# Fitting an antibody to an SMI1/KNR4 family protein

Picture an arginine on a helix, its long, charged side chain in the company of two tyrosines. That residue is our landmark on the target, an SMI1/KNR4 family protein from Gammaproteobacteria. Our binder is an antibody Fv. All the structures and binding outcomes here come from computation, not measurement.

Here is the target: MSWIDQVTFDNKEEPLTEAELEHAKGFLAKPLTENEIEALEDLCRVTGEIDFRSWELPDYILPNEYIDLLKYSRSGLLRKGEREFGFFGIEEIRDYYLRYMFPEYQPGAIPIGFNGGGVFYAYDLRNIELGAPIIAVSSGALDWEDSIVLGRTLEEVFSKKTNIEDEM

And here is the starting design: VH: EVQLQQSGPELVRPGASMKISCKASGYDFTRDEMNWVKQSHGKNLEWIGLINPYSGITSYNQKFKGKATLTVDKSSSTAYMELLSLTSEDSAVYYCARDPFFESFFILFDYWGQGTTLTVSS VL: QAVVTQESALTTSPGETVTLTCRSSTGAIGPIILPNWVQEKPDHLFTGLIGGLDKRVPGVPARFSGSLIGDKAALTITGAQTEDEAIYFCALWFGMLSVFGGGTKLTVL

Numbering runs sequentially along each chain, with no antibody scheme, and binder residues carry the label VH or VL. The starting design has no reliably predicted position on the target.

## The heavy-chain loops

Our first candidate carries VH N52L and VH S104T, and it is predicted to stick to the target far better than the starting design. VH L52, in CDR-H2, rests against target Y96, while VH T104, in CDR-H3, makes no consistent contact. Leucine plausibly suits an aromatic neighbor better than polar asparagine does, but the mutations arrive together, so neither gets sole credit. We keep both, and this is the best design so far.

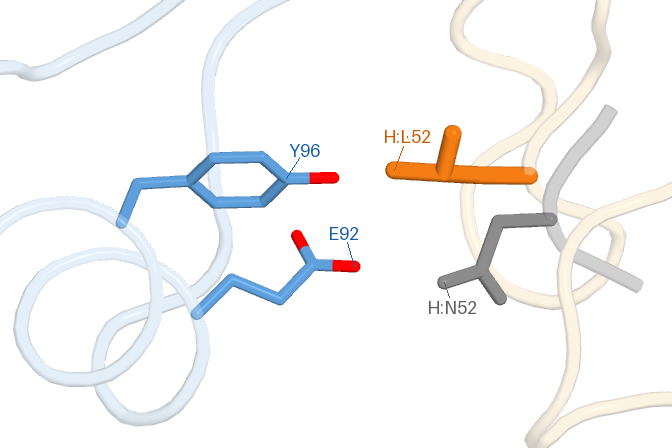
VH N52L near target E92 and Y96, with the old side chain gray, the new one orange and the target's residues blue. Throughout, dashed lines are the polar contacts of just the one model drawn; the discussion ignores those that don't recur across predictions.

Next is VH F105Y, in CDR-H3: likely on par with the best design so far. The phenylalanine lies against our landmark, target R99, and hydrogen-bonds to it through the backbone. Tyrosine preserves both interactions and adds target A39 and L40, while VL M96 picks up target Y96. The extra contacts bring no evident gain, so phenylalanine stays.

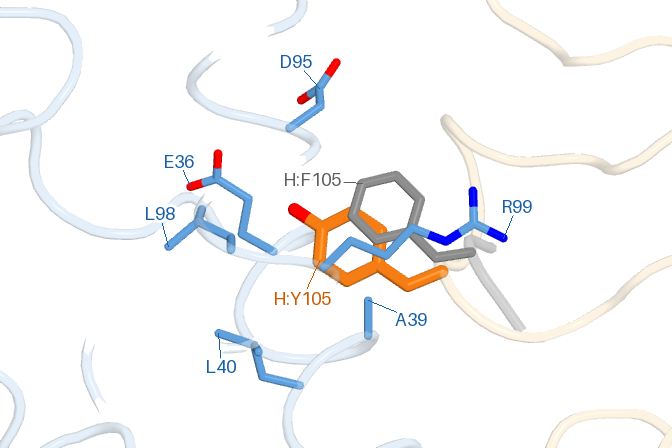
VH F105Y beside target A39, L40 and R99.

With VH L52M and VH I57W, predicted recognition of the target is far poorer. Methionine gives up leucine's contact with target Y96 and only grazes E92. VH I57 had covered target G86, F87, F88 and F114; tryptophan loses F87 and reaches Y96. Perhaps the big ring crowds a patch that the two branched side chains fit well.

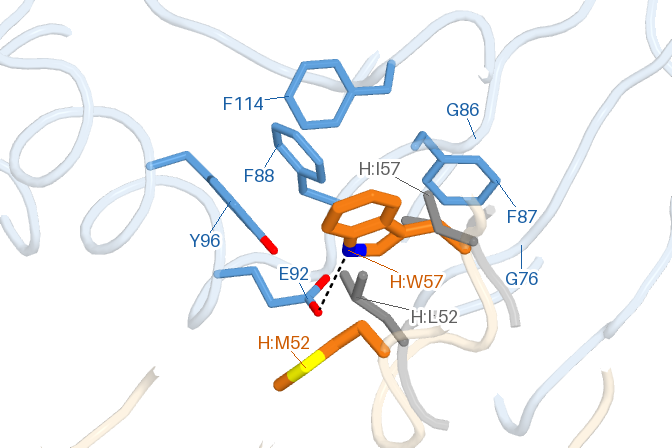
VH I57W and VH L52M among target G86, F87, F88, E92, Y96 and F114.

## Contacts from both chains

The pair VH G56E and VL M96Y appears highly detrimental to predicted binding. VH G56 had a backbone hydrogen bond to target N11. VL M96, in CDR-L3, had one to target Y100 and also leaned on F114. Now the binder cannot be placed reliably. Losing glycine's flexibility or adding a rigid ring could each be responsible.

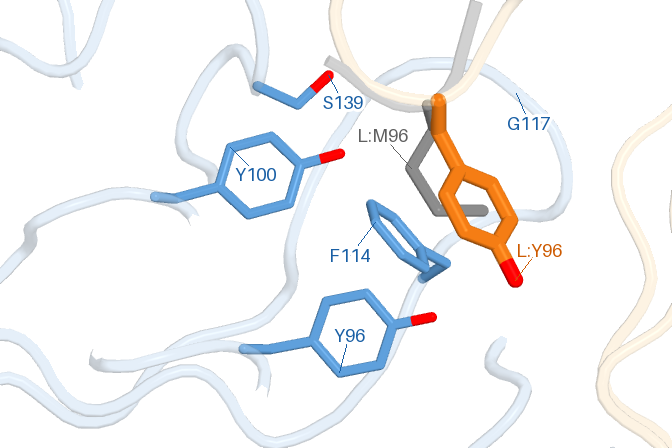
VL M96Y near target Y96, Y100 and F114.

Now take VH S55D with VL D54R. The computed verdict is a severely impaired binder. VH S55 had brushed target N11, S75, G76 and E92, and VL D54, in CDR-L2, had formed a salt bridge with target R45. Again no dependable pose emerges. Repulsion is a reasonable guess, since we are putting an acid near E92 and an arginine near R45.

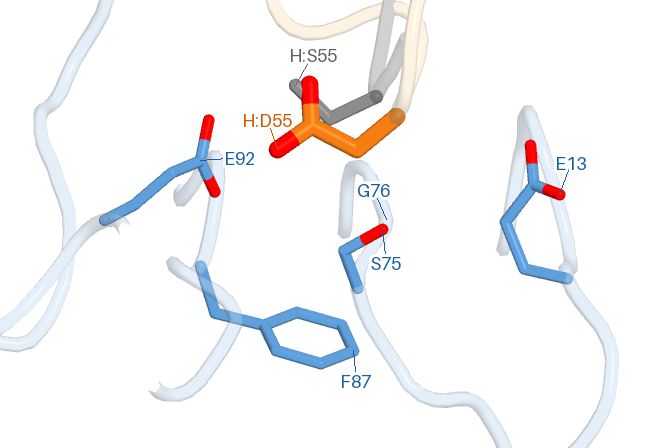
VH S55D near target E13, S75, G76 and E92.

With VH F105E and VL M96W, the modelled interaction is greatly weakened. Glutamate loses the ring's hold on target R99 despite its complementary charge, though VH F106 moves in against that arginine. Tryptophan retains methionine's contacts and spreads over target F88, Y96, Y100 and F120. The lost ring may outweigh all that, or tryptophan may simply be too large.

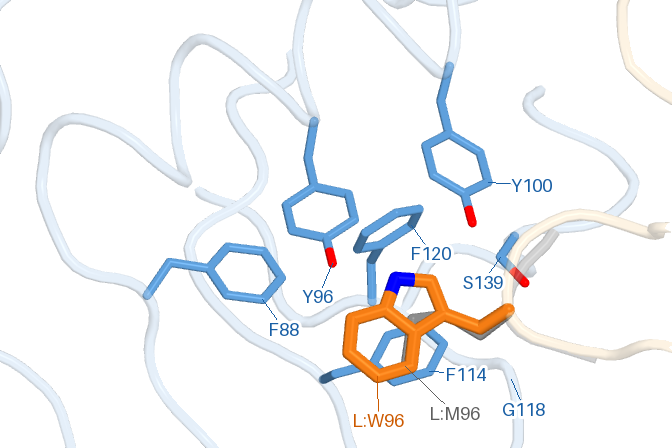
VL M96W among target F88, Y96, Y100, F114 and F120.

The candidate bearing VH S55M and VL P31L is expected to stick less well than the best design so far. Methionine reaches target F88 and E92, but in CDR-L1 the leucine loses proline's contacts with target L43 and T47. The backbone hydrogen bond from VL G95 switches from target Y100 to S139, and VH R31 gains a salt bridge with target E91. Proline may have been holding its loop in a useful shape.

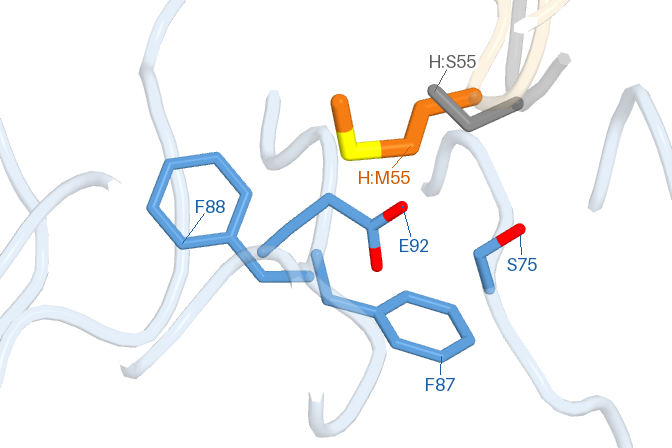
VH S55M near target S75, F88 and E92.

## Around CDR-H2 and its neighbors

Then comes VH S55T with VH F102Y: likely a poorer binder. Threonine trades serine's glancing contacts for a backbone hydrogen bond to target N11. At VH 102, in CDR-H3, either ring only skims target D95. These contacts do not explain the loss.

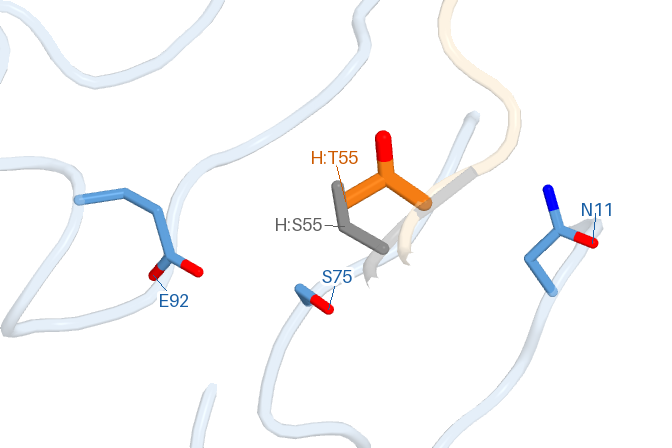
VH S55T near target N11, S75 and E92.

With VH I57S and VH F101H, computed recognition is poorer than in the best design so far. Serine retains only target G86, letting go of F87, F88 and F114. In CDR-H3, phenylalanine had lain across target D95, Y96 and R99, whereas histidine hardly reaches D95. Both mutations give up nonpolar contact, which probably accounts for the decline.

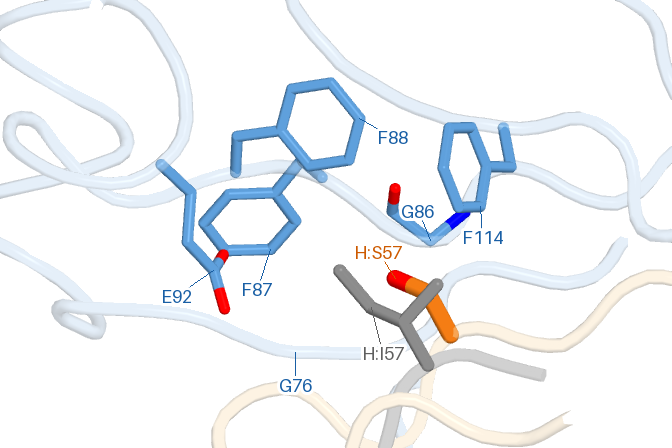
VH I57S near target G86, F87, F88 and F114.

Together, VH E33Y and VH Y54E appear very damaging to predicted binding. VH E33, in CDR-H1, had hydrogen-bonded to target Y96, and VH Y54 had lightly touched target E13, R74 and S75. The model now finds no convincing placement. Removing that hydrogen bond could matter, as could bringing an acid toward E13.

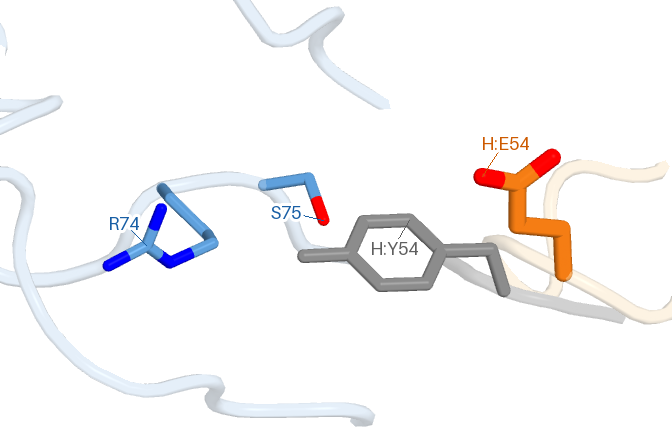
VH Y54E near target R74 and S75.

## The light-chain loops

Consider VL I32F with VL D54F. The predicted verdict is an equivalent binder. In CDR-L1, isoleucine had only brushed target S139 and G140; phenylalanine settles against target Y105, G140 and L142. VL F54 replaces the salt bridge to target R45 with nonpolar contact, and VL M96 gains target Y96. Gains and losses may cancel, and we keep neither mutation.

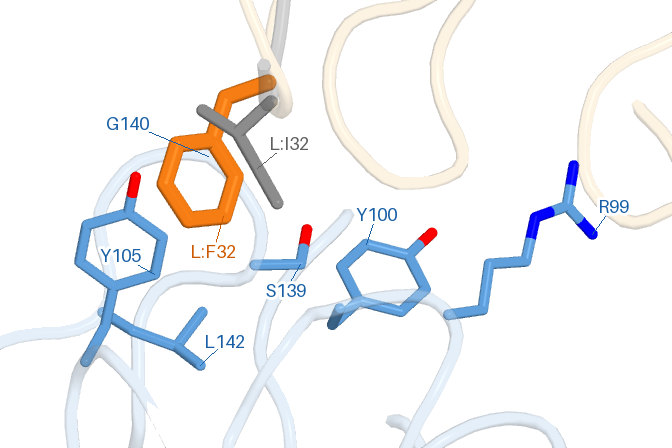
VL I32F near target Y105, S139, G140 and L142.

With VH F101S and VL L34Y, the modelled interaction is preserved. Serine abandons target D95, Y96 and R99. In CDR-L1, leucine had touched target L43; tyrosine covers D42, L43 and V46 and hydrogen-bonds to the backbone of D42, L43 and C44. VL M96 again gains target Y96. One chain may be compensating for the other, and the best design so far stands.

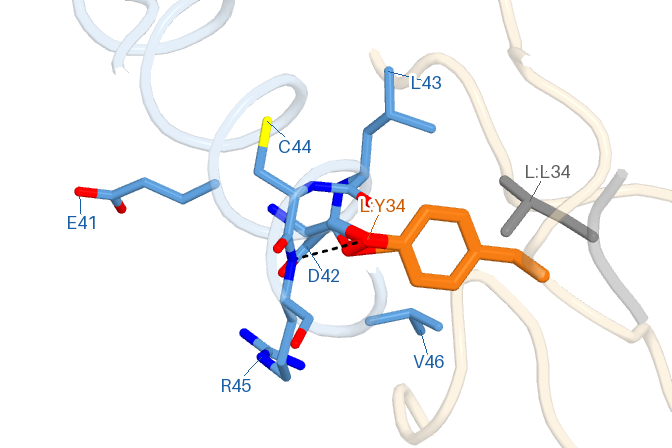
VL L34Y beside target D42, L43, C44 and V46.

The candidate bearing VL M96L is predicted to stick far better than the best design so far. Methionine had rested on target F114, with a backbone hydrogen bond to Y100. Leucine nestles among target Y100, F114, G118, F120 and S139, and the hydrogen bond moves to S139. Across the interface, VH L52 gains target F88 and F114, and VH S59 gains F114.

This mutation stands alone, so it earns the credit. A compact, branched side chain seems to seat the binder in a way that flexible methionine does not, and that the larger rings may not allow. We carry it forward.

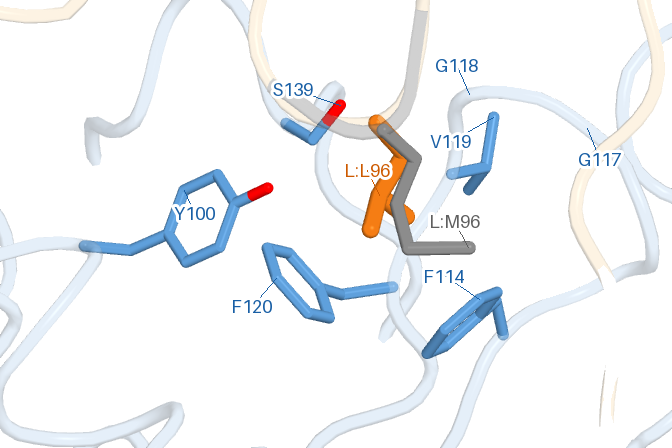
VL M96L among target Y100, F114, G118, F120 and S139.

## CDR-H3 and the light chain

Now VH F105Y returns, with VL I32R: likely a better binder than the best design so far. By this point VH F105 contacts target A39, L40, L98 and R99. Tyrosine keeps these and the backbone hydrogen bond, and adds L43. VL I32 had lain against target Y100 and Y105; arginine releases Y100, stays on Y105 and hydrogen-bonds to the backbone of L142.

VH F105Y alone made little difference earlier, which points toward the arginine, but the background has changed and we cannot separate them. Both go forward.

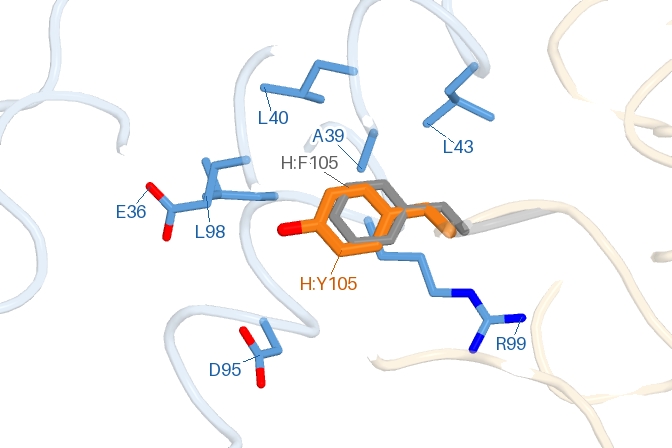
VH F105Y beside target A39, L40, L43, L98 and R99.

With VL L53V, in CDR-L2, predicted recognition is about equal to that of the best design so far. Leucine rests on target V46, and the shorter valine scarcely reaches it. That contact apparently contributes little, and leucine stays.

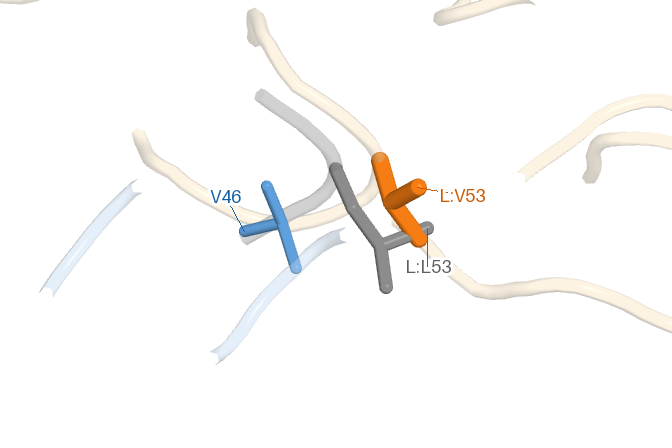
VL L53V beside target V46.

The CDR-L3 pair VL F94I and VL G95S appears strongly detrimental to computed binding. Isoleucine loses phenylalanine's faint contacts with target S139 and G140. Serine bonds to the backbone of target G140, in place of glycine's backbone hydrogen bond to Y100. VL L34 loses target V46 and VL L97 loses G118, although VL L96 regains Y100 and VH G56 bonds to N11. Such scattered changes suggest that a reshaped loop shifts the whole binder.

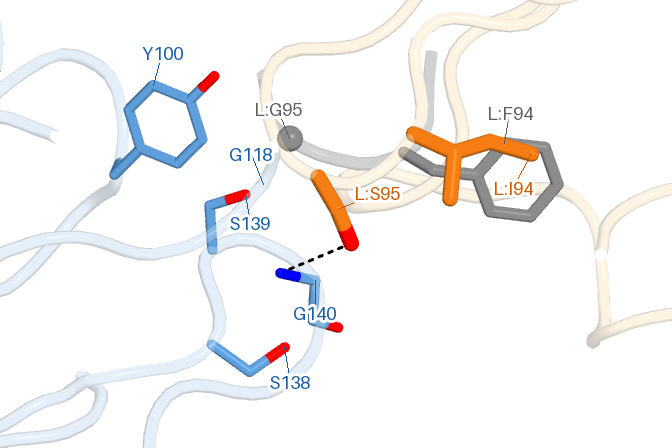
VL G95S and VL F94I near target Y100, G118, S139 and G140.

Take VH F106P with VL L34P. The modelled verdict is an equivalent binder. In CDR-H3, proline keeps phenylalanine's contacts with target D42 and L43 and adds A39, while VL P34 loses target V46. VH F102 gains target A39 and L40, but VH Y105 loses A39, VH F101 loses Y96 and R99, and VH E33 comes close to the like-charged target D95. The rearrangement seems to break even, and we keep neither proline.

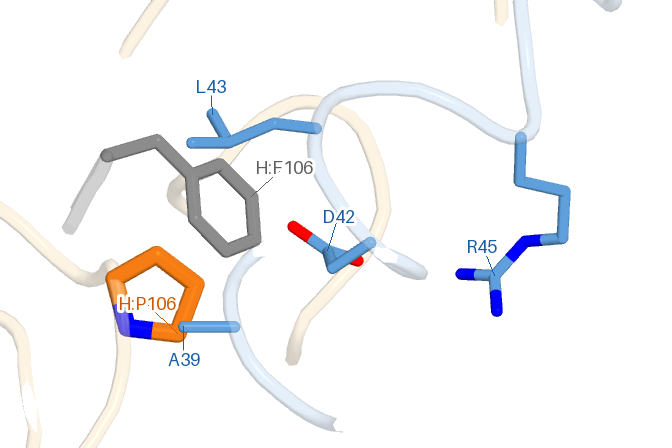
VH F106P beside target A39, D42, L43 and R45.

## The whole interface

Our best design overall carries VH N52L, S104T and F105Y with VL I32R and M96L. It is predicted to bind far better than the start, with a confidently modelled interface.

Here is its sequence: VH: EVQLQQSGPELVRPGASMKISCKASGYDFTRDEMNWVKQSHGKNLEWIGLILPYSGITSYNQKFKGKATLTVDKSSSTAYMELLSLTSEDSAVYYCARDPFFETYFILFDYWGQGTTLTVSS VL: QAVVTQESALTTSPGETVTLTCRSSTGAIGPRILPNWVQEKPDHLFTGLIGGLDKRVPGVPARFSGSLIGDKAALTITGAQTEDEAIYFCALWFGLLSVFGGGTKLTVL

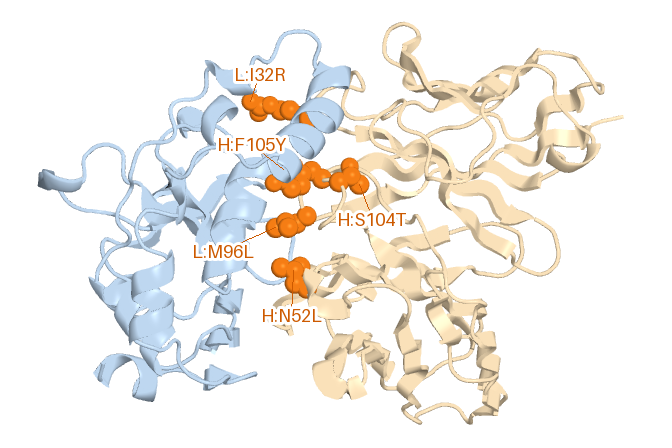
The final complex, with the target pale blue, the binder pale orange and the side chains that differ from the start as orange spheres.

So what does this target want? The predictions favor branched, nonpolar side chains against its aromatic patch: VH L52 and I57 around target F88, Y96 and F114, and, most clearly, VL L96 against target F114 and F120. Around target R99, they favor an aromatic ring at VH 105, supported in the final model by VH F101, VL W93 and a salt bridge from VH E33.

Polar contacts complete that model. VH S55 bonds to target E92, VL G95 to Y100, and VL R32 to the backbone of L142. VL D54 and K55 pair with target R45 and D42, and framework residues VH K65 and K74 with target E84 and E13. There seems to be some freedom at VL 34, VL 53 and VH 106.

What should we avoid? These warnings come from paired mutations, so they are tentative. The predictions disfavor large rings at VL 96 or VH 57, shrinking VH I57, an acid at VH 105, and like charges facing each other. They also favor leaving VH E33, S55 and G56 and VL P31 and G95 as they are. Above all, they favor side chains that fit their patch, since extra contacts alone often bring no predicted gain.